A tryptophan on one helix of the target, an HNH nuclease domain-containing protein from Talaromyces, marks this site, with acidic residues and a valine-bearing loop nearby.

Target: MELATRLLELANPLHAAGSVIGSKLLSPVKFEPGGLYILLSDIGDTVQFHWGLYLATTAHAGHIFHLIHGPQTGYRWMYQAKKTRENAIPYSVNLLFGLKIDVIQDCLHVPLANRLAQIHESETLSSLPVEKINCQMWIREALYALDEEGYIKLGGNMDDLETDAWMAAAQNKLCKRRTVINSIHSI

Starting minibinder: MRRIRRRIREFLRQIARYAGRILKRFERNGEPPGSPDVEQPIDFLFQLARMKLKELREKLEREQ

The predicted pose of the binder on its target:
């Protein structure tokens, strides 16, 4: 798959869930039930974003899995798994970009959540220097673990996936838009 | 001042990393460096670099 094709799909508003650019009234971004997504959200920086995994259970609700960092965590990266309230993610003003990685059968949702809770406790993350642990590194480790254990099939290079998602979020921030890509791509 | 310089250095390292990944992918795919498929993503990275450096410069000026 050509990079330009992937970027055009990521940036093309006709192929992604749309939003009202530059307006305080937002159309919801649409997710497909059973989809597992990478989400990138605005944190007030031009080039850095918050990264999380989102498992949609309906078009408007699901579970977020990520590391969080702030006053409530003592400014340490800590794991959070959370059932979202209806419309919290689809209407999030901070959401920039979502990318569907795979579709997770209903019977695997609980096992997947249990596995992701163990990523934070992995020897790989526990052995990393504190300055190298962040929400983006957690995503890489989570996706590798899910792929290795058969929950998802990563079709391509992790660096390419990470780069494509980052580029799409950066472009969306400049264009004041939000998109979700629901077609599964081999990156 | 030292915090701003470190942020500039880290930012430039990040841009270089992403540029390198883009170029490596196109090399793997046999794309020439001048093709639009290579130039457009690279041009976007330069746009981001200019915007981030402007942001950091403005933040430095406000701290003066």
């Amino acid at each position: 798959m050509e990079l330009a094709t992937r970027l055009l799909e990521l940036a093309n508003p006709l192929h992604a869930a749309g939003s009202v650019i530059g307006s305080k009234l937002l159309s919801p971004v649409k997710f497909e039930p059973g989809g597992l997504y990478i989400l990138l959200s605005d944190i007030g920086d031009t080039v850095q974003f918050h990264w999380g995994l989102y498992l949609a259970t309906t078009a408007h609700a699901g579970h977020i899995f990520h590391l969080i960092h702030g006053p409530q965590t003592g400014y340490r990266w800590m794991y959070q798994a959370k059932k979202t309230r209806e419309n919290a993610i689809p209407y999030s003003v901070n959401l920039l970009f979502g990318l569907k990685i795979d579709v997770i059968q209903d019977c695997l949702h609980v096992p997947l959540a249990n596995r992701l809770a163990q990523i934070h406790e992995s020897e790989t993350l526990s052995s990393l220097p504190v300055e190298k642990i962040n929400c983006q590194m957690w995503i890489r480790e989570a996706l590798y673990a899910l792929d290795e254990e058969g929950y998802i099939k990563l079709g391509g290079n992790m660096d390419d996936l990470e780069t494509d998602a980052w580029m799409a979020a950066a472009q969306n921030k400049l264009c004041k838009r939000r998109t979700v890509i629901n077609s599964i791509h081999s990156i | 001042m030292r915090r701003i310089r470190r942020r500039i250095r880290e930012f430039l390292r990040q841009i270089a990393r992403y540029a390198g990944r883009i170029l490596k992918r196109f090399e793997r795919n046999g794309e020439p460096p001048g093709s639009p498929d290579v130039e457009q993503p690279i041009d976007f990275l330069f746009q981001l670099a200019r915007m981030k450096l402007k942001e950091l410069r403005e933040k430095l000026e406000r701290e003066q």

That tryptophan is target Trp166, and both helices of the 64-residue binder touch it. All structures and outcomes here come from prediction, not measurement. Each round edits the parent sequence, the best design so far.

## Round 1: Phe26 and Lys52

The binder takes valine in place of Phe26, which has no stable target contact, and methionine in place of Lys52, which pairs with target Asp45. The variant comes out far behind in the prediction and is dropped. It has no reliable modelled placement, perhaps because the salt bridge is gone or the binder's own packing suffers.

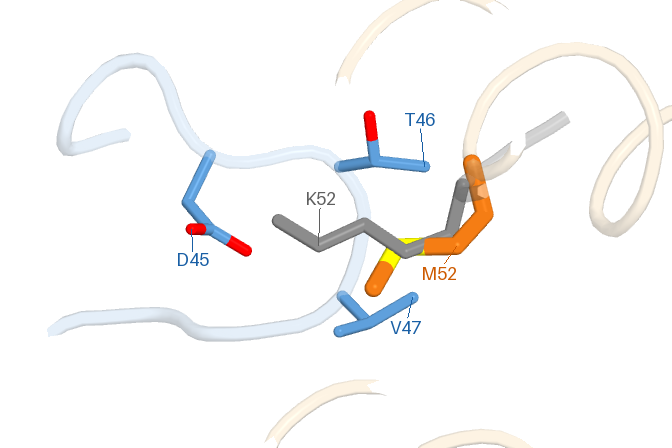
Methionine (orange) in place of Lys52 (gray), near target Asp45, Thr46 and Val47 (blue). Dashes in these pictures mark polar contacts in a single prediction; the text follows the consensus of the predictions, so the two can differ.

## Round 2: Phe11 and Leu48

Arginine goes in place of both Phe11, which rests on target Val47, and Leu48, which meets target Trp166 and Leu174. This is expected to reduce affinity greatly, so neither stays. No convincing complex emerges, probably because these nonpolar surfaces accommodate charge poorly.

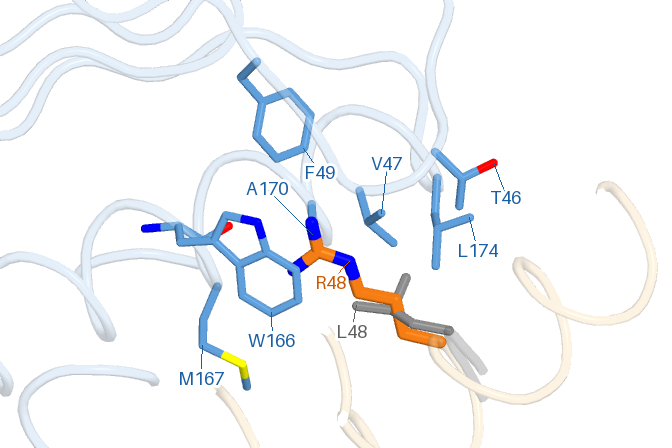
Arginine in place of Leu48, overlaid on the parent pose near target Trp166 and Leu174.

## Round 3: Phe11 and Pro41

The edits are leucine in place of Phe11, on target Val47, and alanine in place of Pro41, which grazes target Met167. The prediction hardly moves, and the parent sequence stands. Leu11 still covers Val47, suggesting a ring is optional, while Ala41 brushes target Leu8 and Met167.

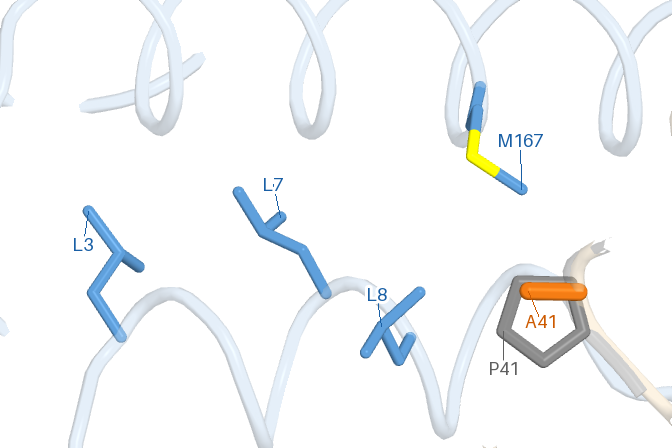
Alanine in place of Pro41, near target Leu8 and Met167.

## Round 4: Tyr18 and Arg28

Leucine goes in place of Tyr18, which hydrogen-bonds to target Gln136 and lies against Thr163 and Trp166, and lysine in place of Arg28, a partner of target Asp160. The pair is computed to be strongly unfavorable and is discarded. Placement becomes uncertain. Since lysine preserves the charge, losing tyrosine is the likelier cause.

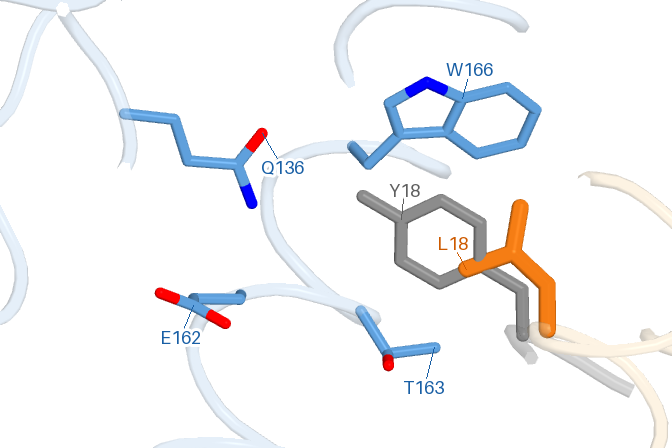
Leucine in place of Tyr18, near target Gln136, Thr163 and Trp166.

## Round 5: Arg25 and Arg28

This round puts phenylalanine in place of Arg25 and valine in place of Arg28. Both arginines form salt bridges with target Asp160, and Arg25 also reaches target Asp164. Predicted affinity falls steeply, and both edits are dropped. No dependable pose remains, suggesting this acidic patch needs positive partners.

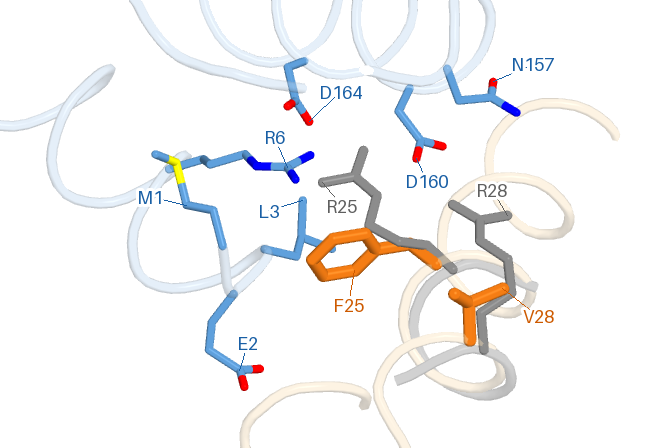
Phenylalanine and valine in place of Arg25 and Arg28, overlaid on the parent pose near target Asp160 and Asp164.

## Round 6: Arg17 and Leu45

The binder takes tyrosine in place of Arg17, which lacks a lasting contact, and phenylalanine in place of Leu45, which touches target Trp166 and Met167. It comes out ahead in the prediction and becomes the parent sequence. Phe45 rests on Trp166, Tyr17 skims target Gln136 and Glu162, and binder Gln14, Gln47 and Leu48 gain contacts. Aromatic packing may help, though neither edit is isolated.

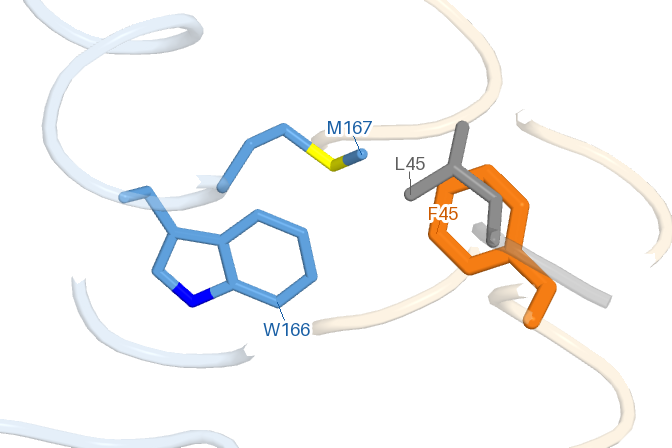
Phenylalanine in place of Leu45, near target Trp166 and Met167.

## Round 7: Tyr18 and Gln47

Glutamine goes in place of Tyr18, which engages target Gln136, Thr163 and Trp166, and tryptophan in place of Gln47, on target Leu174. The computed result is very unfavorable, so neither is kept. The binder cannot be placed with confidence. Glutamine can hydrogen-bond but may miss the ring's packing, and tryptophan's bulk could contribute.

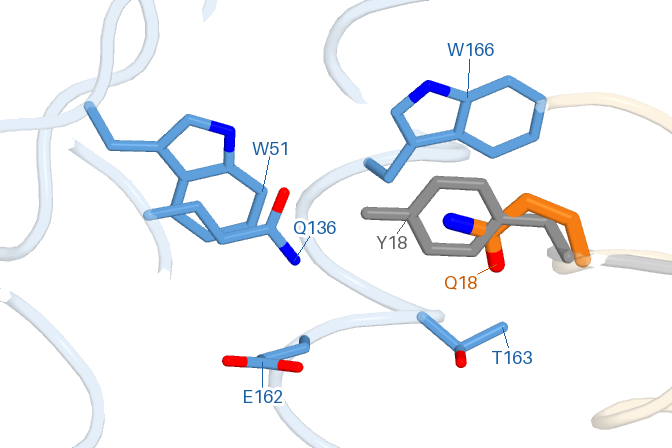
Glutamine in place of Tyr18, overlaid on the parent pose near target Gln136 and Trp166.

## Round 8: Arg21 and Glu55

The edits are histidine in place of Arg21, which bridges to target Asp159 and Glu162 near like-charged Arg140, and aspartate in place of Glu55, hydrogen-bonded to target Thr46. The prediction is about level, leaving the parent sequence unchanged. Asp55 loses contact, while His21 touches Asp159 and hydrogen-bonds to target Thr163. A new bond from binder Tyr17 to Glu162 may offset the losses.

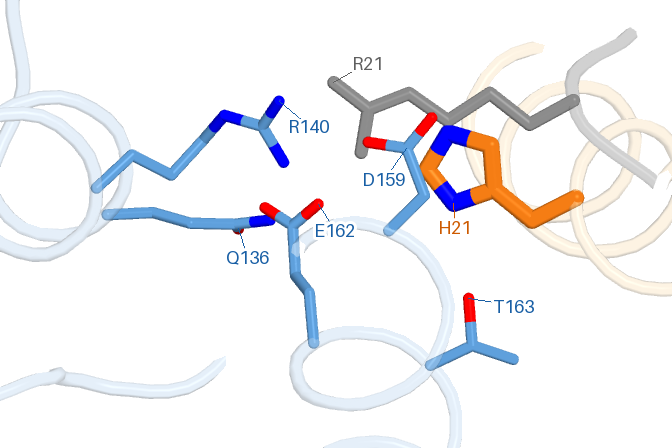
Histidine in place of Arg21, near target Arg140, Asp159 and Thr163.

## Round 9: Phe11 and Tyr18

Tryptophan goes in place of Phe11, on target Val47, and valine in place of Tyr18, beside target Gln136 and Trp166. The pair is expected to reduce affinity sharply and is set aside. No trustworthy pose appears, as with the earlier Tyr18 replacements, which implicates the missing tyrosine.

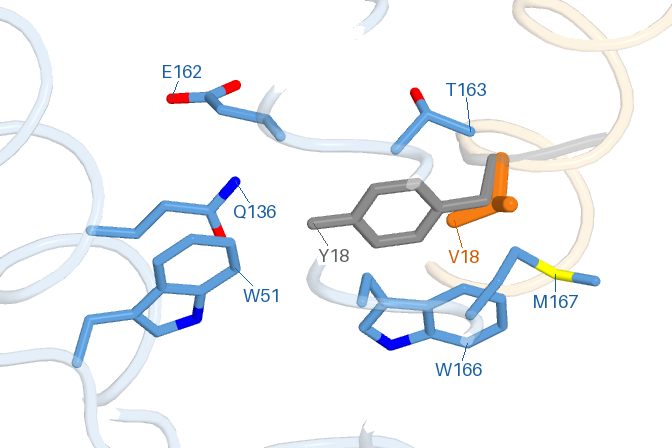
Valine in place of Tyr18, overlaid on the parent pose near target Gln136 and Trp166.

## Round 10: Phe11 and Glu55

Tryptophan in place of Phe11, on target Val47, now accompanies methionine in place of Glu55, which bonds to target Thr46. The variant comes out behind in the prediction and is dropped. Trp11 touches both target residues, Met55 holds no contact, and binder Gln14 loses its hydrogen bond to the Val47 backbone. The larger ring may crowd this loop.

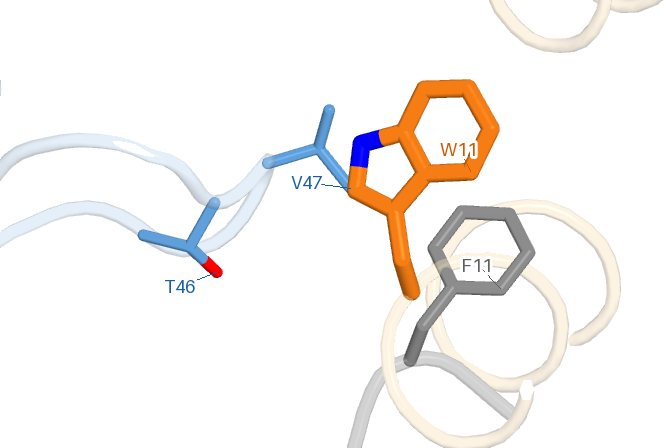
Tryptophan in place of Phe11, near target Thr46 and Val47.

## Round 11: Gln14 and Gln47

Tyrosine goes in place of both Gln14, which bonds to the target's Val47 backbone and touches Gln48, and Gln47, on target Leu174. This is computed to be unfavorable and is not retained. Packing persists, but the bond disappears and binder Glu10 nears target Glu131. Bulk at position 14 may shift the helix toward that repulsion.

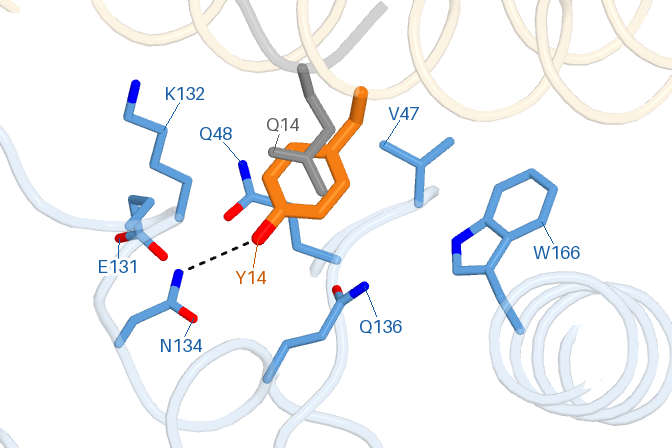
Tyrosine in place of Gln14, near target Val47, Gln48 and Glu131.

## Round 12: Gln14 and Arg21

The binder takes threonine in place of Gln14, against target Val47 and Gln48, and leucine in place of Arg21, paired with target Asp159 and Glu162. The edits are expected to enhance affinity, and both carry forward. Thr14 touches Val47 and hydrogen-bonds to Gln48, while Leu21 rests on Asp159. Binder Lys24 and Tyr17 now engage Asp159 and Glu162 respectively, plausibly replacing the arginine without its repulsion from target Arg140.

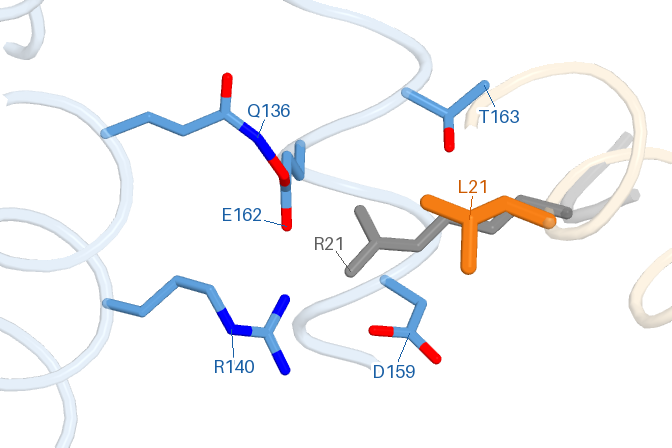
Leucine in place of Arg21, near target Arg140, Asp159 and Glu162.

## Round 13: Glu55 and Lys59

Arginine goes in place of both Glu55, bonded to target Thr46 near like-charged Asp45, and Lys59, which has no regular partner. The variant falls far behind in the prediction and is discarded. Its placement is unresolved. Although reversing the charge should attract Asp45, arginine may fit this loop poorly.

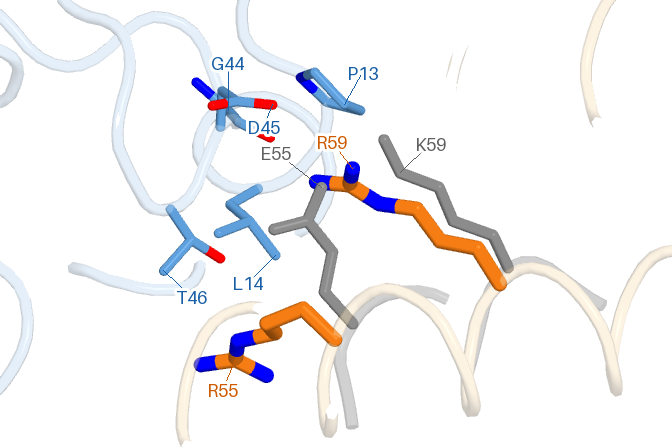
Arginines in place of Glu55 and Lys59, overlaid on the parent pose near target Asp45 and Thr46.

## Round 14: Gln40 and Leu60

The edits are serine in place of Gln40, in the binder's loop, and alanine in place of Leu60, on its second helix. Neither old residue consistently touches the target. The pair is computed to be favorable and joins the parent sequence. The new residues also lack contacts, leaving the gain without a direct explanation, although binder Phe44 now reaches target Trp166, and binder Met51 and Lys52 reach target Thr46.

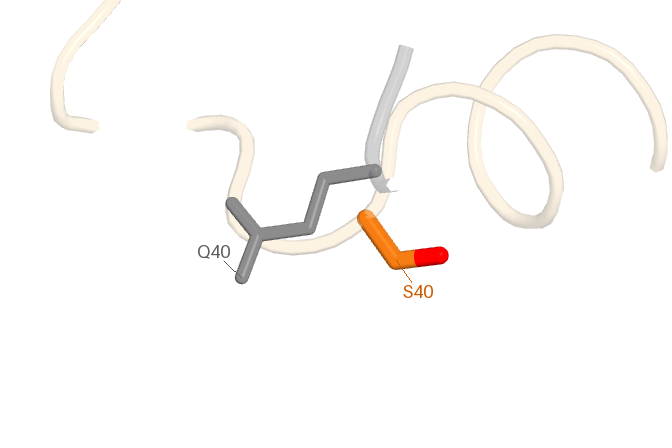
Serine in place of Gln40, with no target residue near enough to draw.

## Round 15: Phe11 and Arg13

Histidine goes in place of Phe11, on target Val47, and glutamate in place of Arg13, which lies along target Ser127, Leu128 and Pro129. Expected affinity drops greatly, so neither stays. His11 still meets Val47, but Glu13 leaves its loop and binder Glu55 loses contacts. Lost packing or added polarity at position 11 could be responsible.

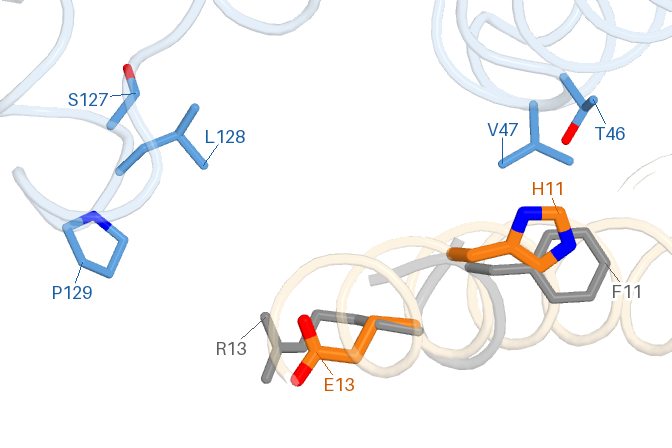
Histidine and glutamate in place of Phe11 and Arg13, near target Val47 and Ser127 to Pro129.

## Round 16: Glu39 and Met51

The binder takes glutamine in place of Glu39, a loop residue without stable contacts, and glutamate in place of Met51, between target Thr46 and Leu174. The computed outcome is essentially unchanged, and the parent sequence stands. Gln39 stays unengaged and Glu51 touches only Leu174, so packing against Thr46 from here seems dispensable.

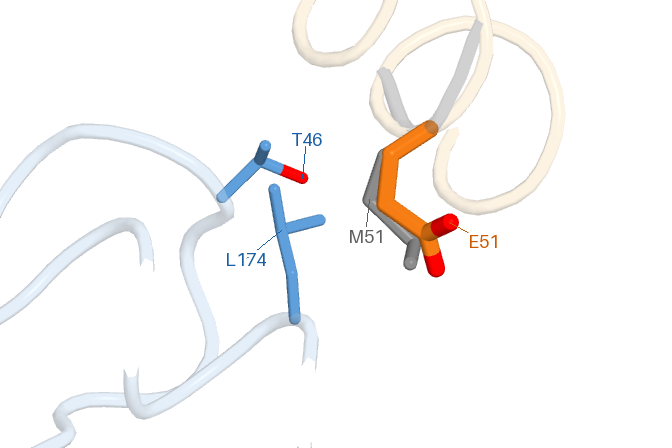
Glutamate in place of Met51, with the parent overlaid on the new pose near target Thr46 and Leu174.

## What the predictions favor

The best design combines rounds 6, 12 and 14 and comes out far ahead of the start, with a confidently predicted interface.

Final design: MRRIRRRIREFLRTIAYYAGLILKRFERNGEPPGSPDVESPIDFFFQLARMKLKELREKAEREQ

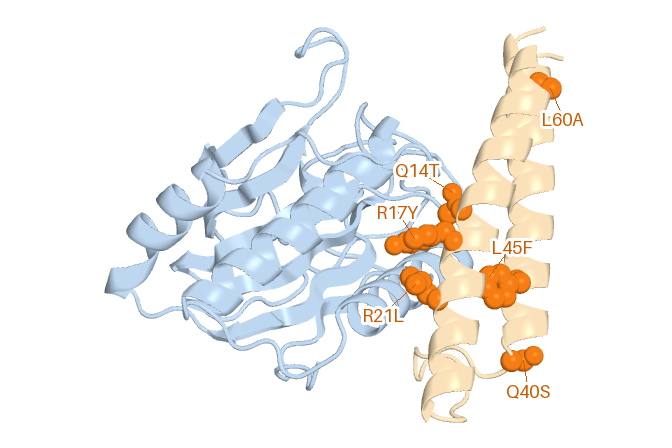
The final complex, with the target pale blue, the binder pale orange and changed side chains as orange spheres.

The predictions favor a hydrophobic center, with binder Tyr18, Phe44, Phe45 and Leu48 around target Trp166 and the tyrosine also bonding to target Gln136. Target Val47 appears to suit phenylalanine or leucine at binder position 11 and compact threonine at 14.

Along the target's acidic helix, they favor positive charges at binder positions 24, 25 and 28, alongside Tyr17 and Leu21. Binder Arg13 and Lys52 hold the target's loops.

Since every edit came paired, the cautions are inferences: avoid replacing Tyr18, removing the Arg25 and Arg28 pair, placing arginine at 11, 48 or 55, or crowding the Val47 loop with larger rings.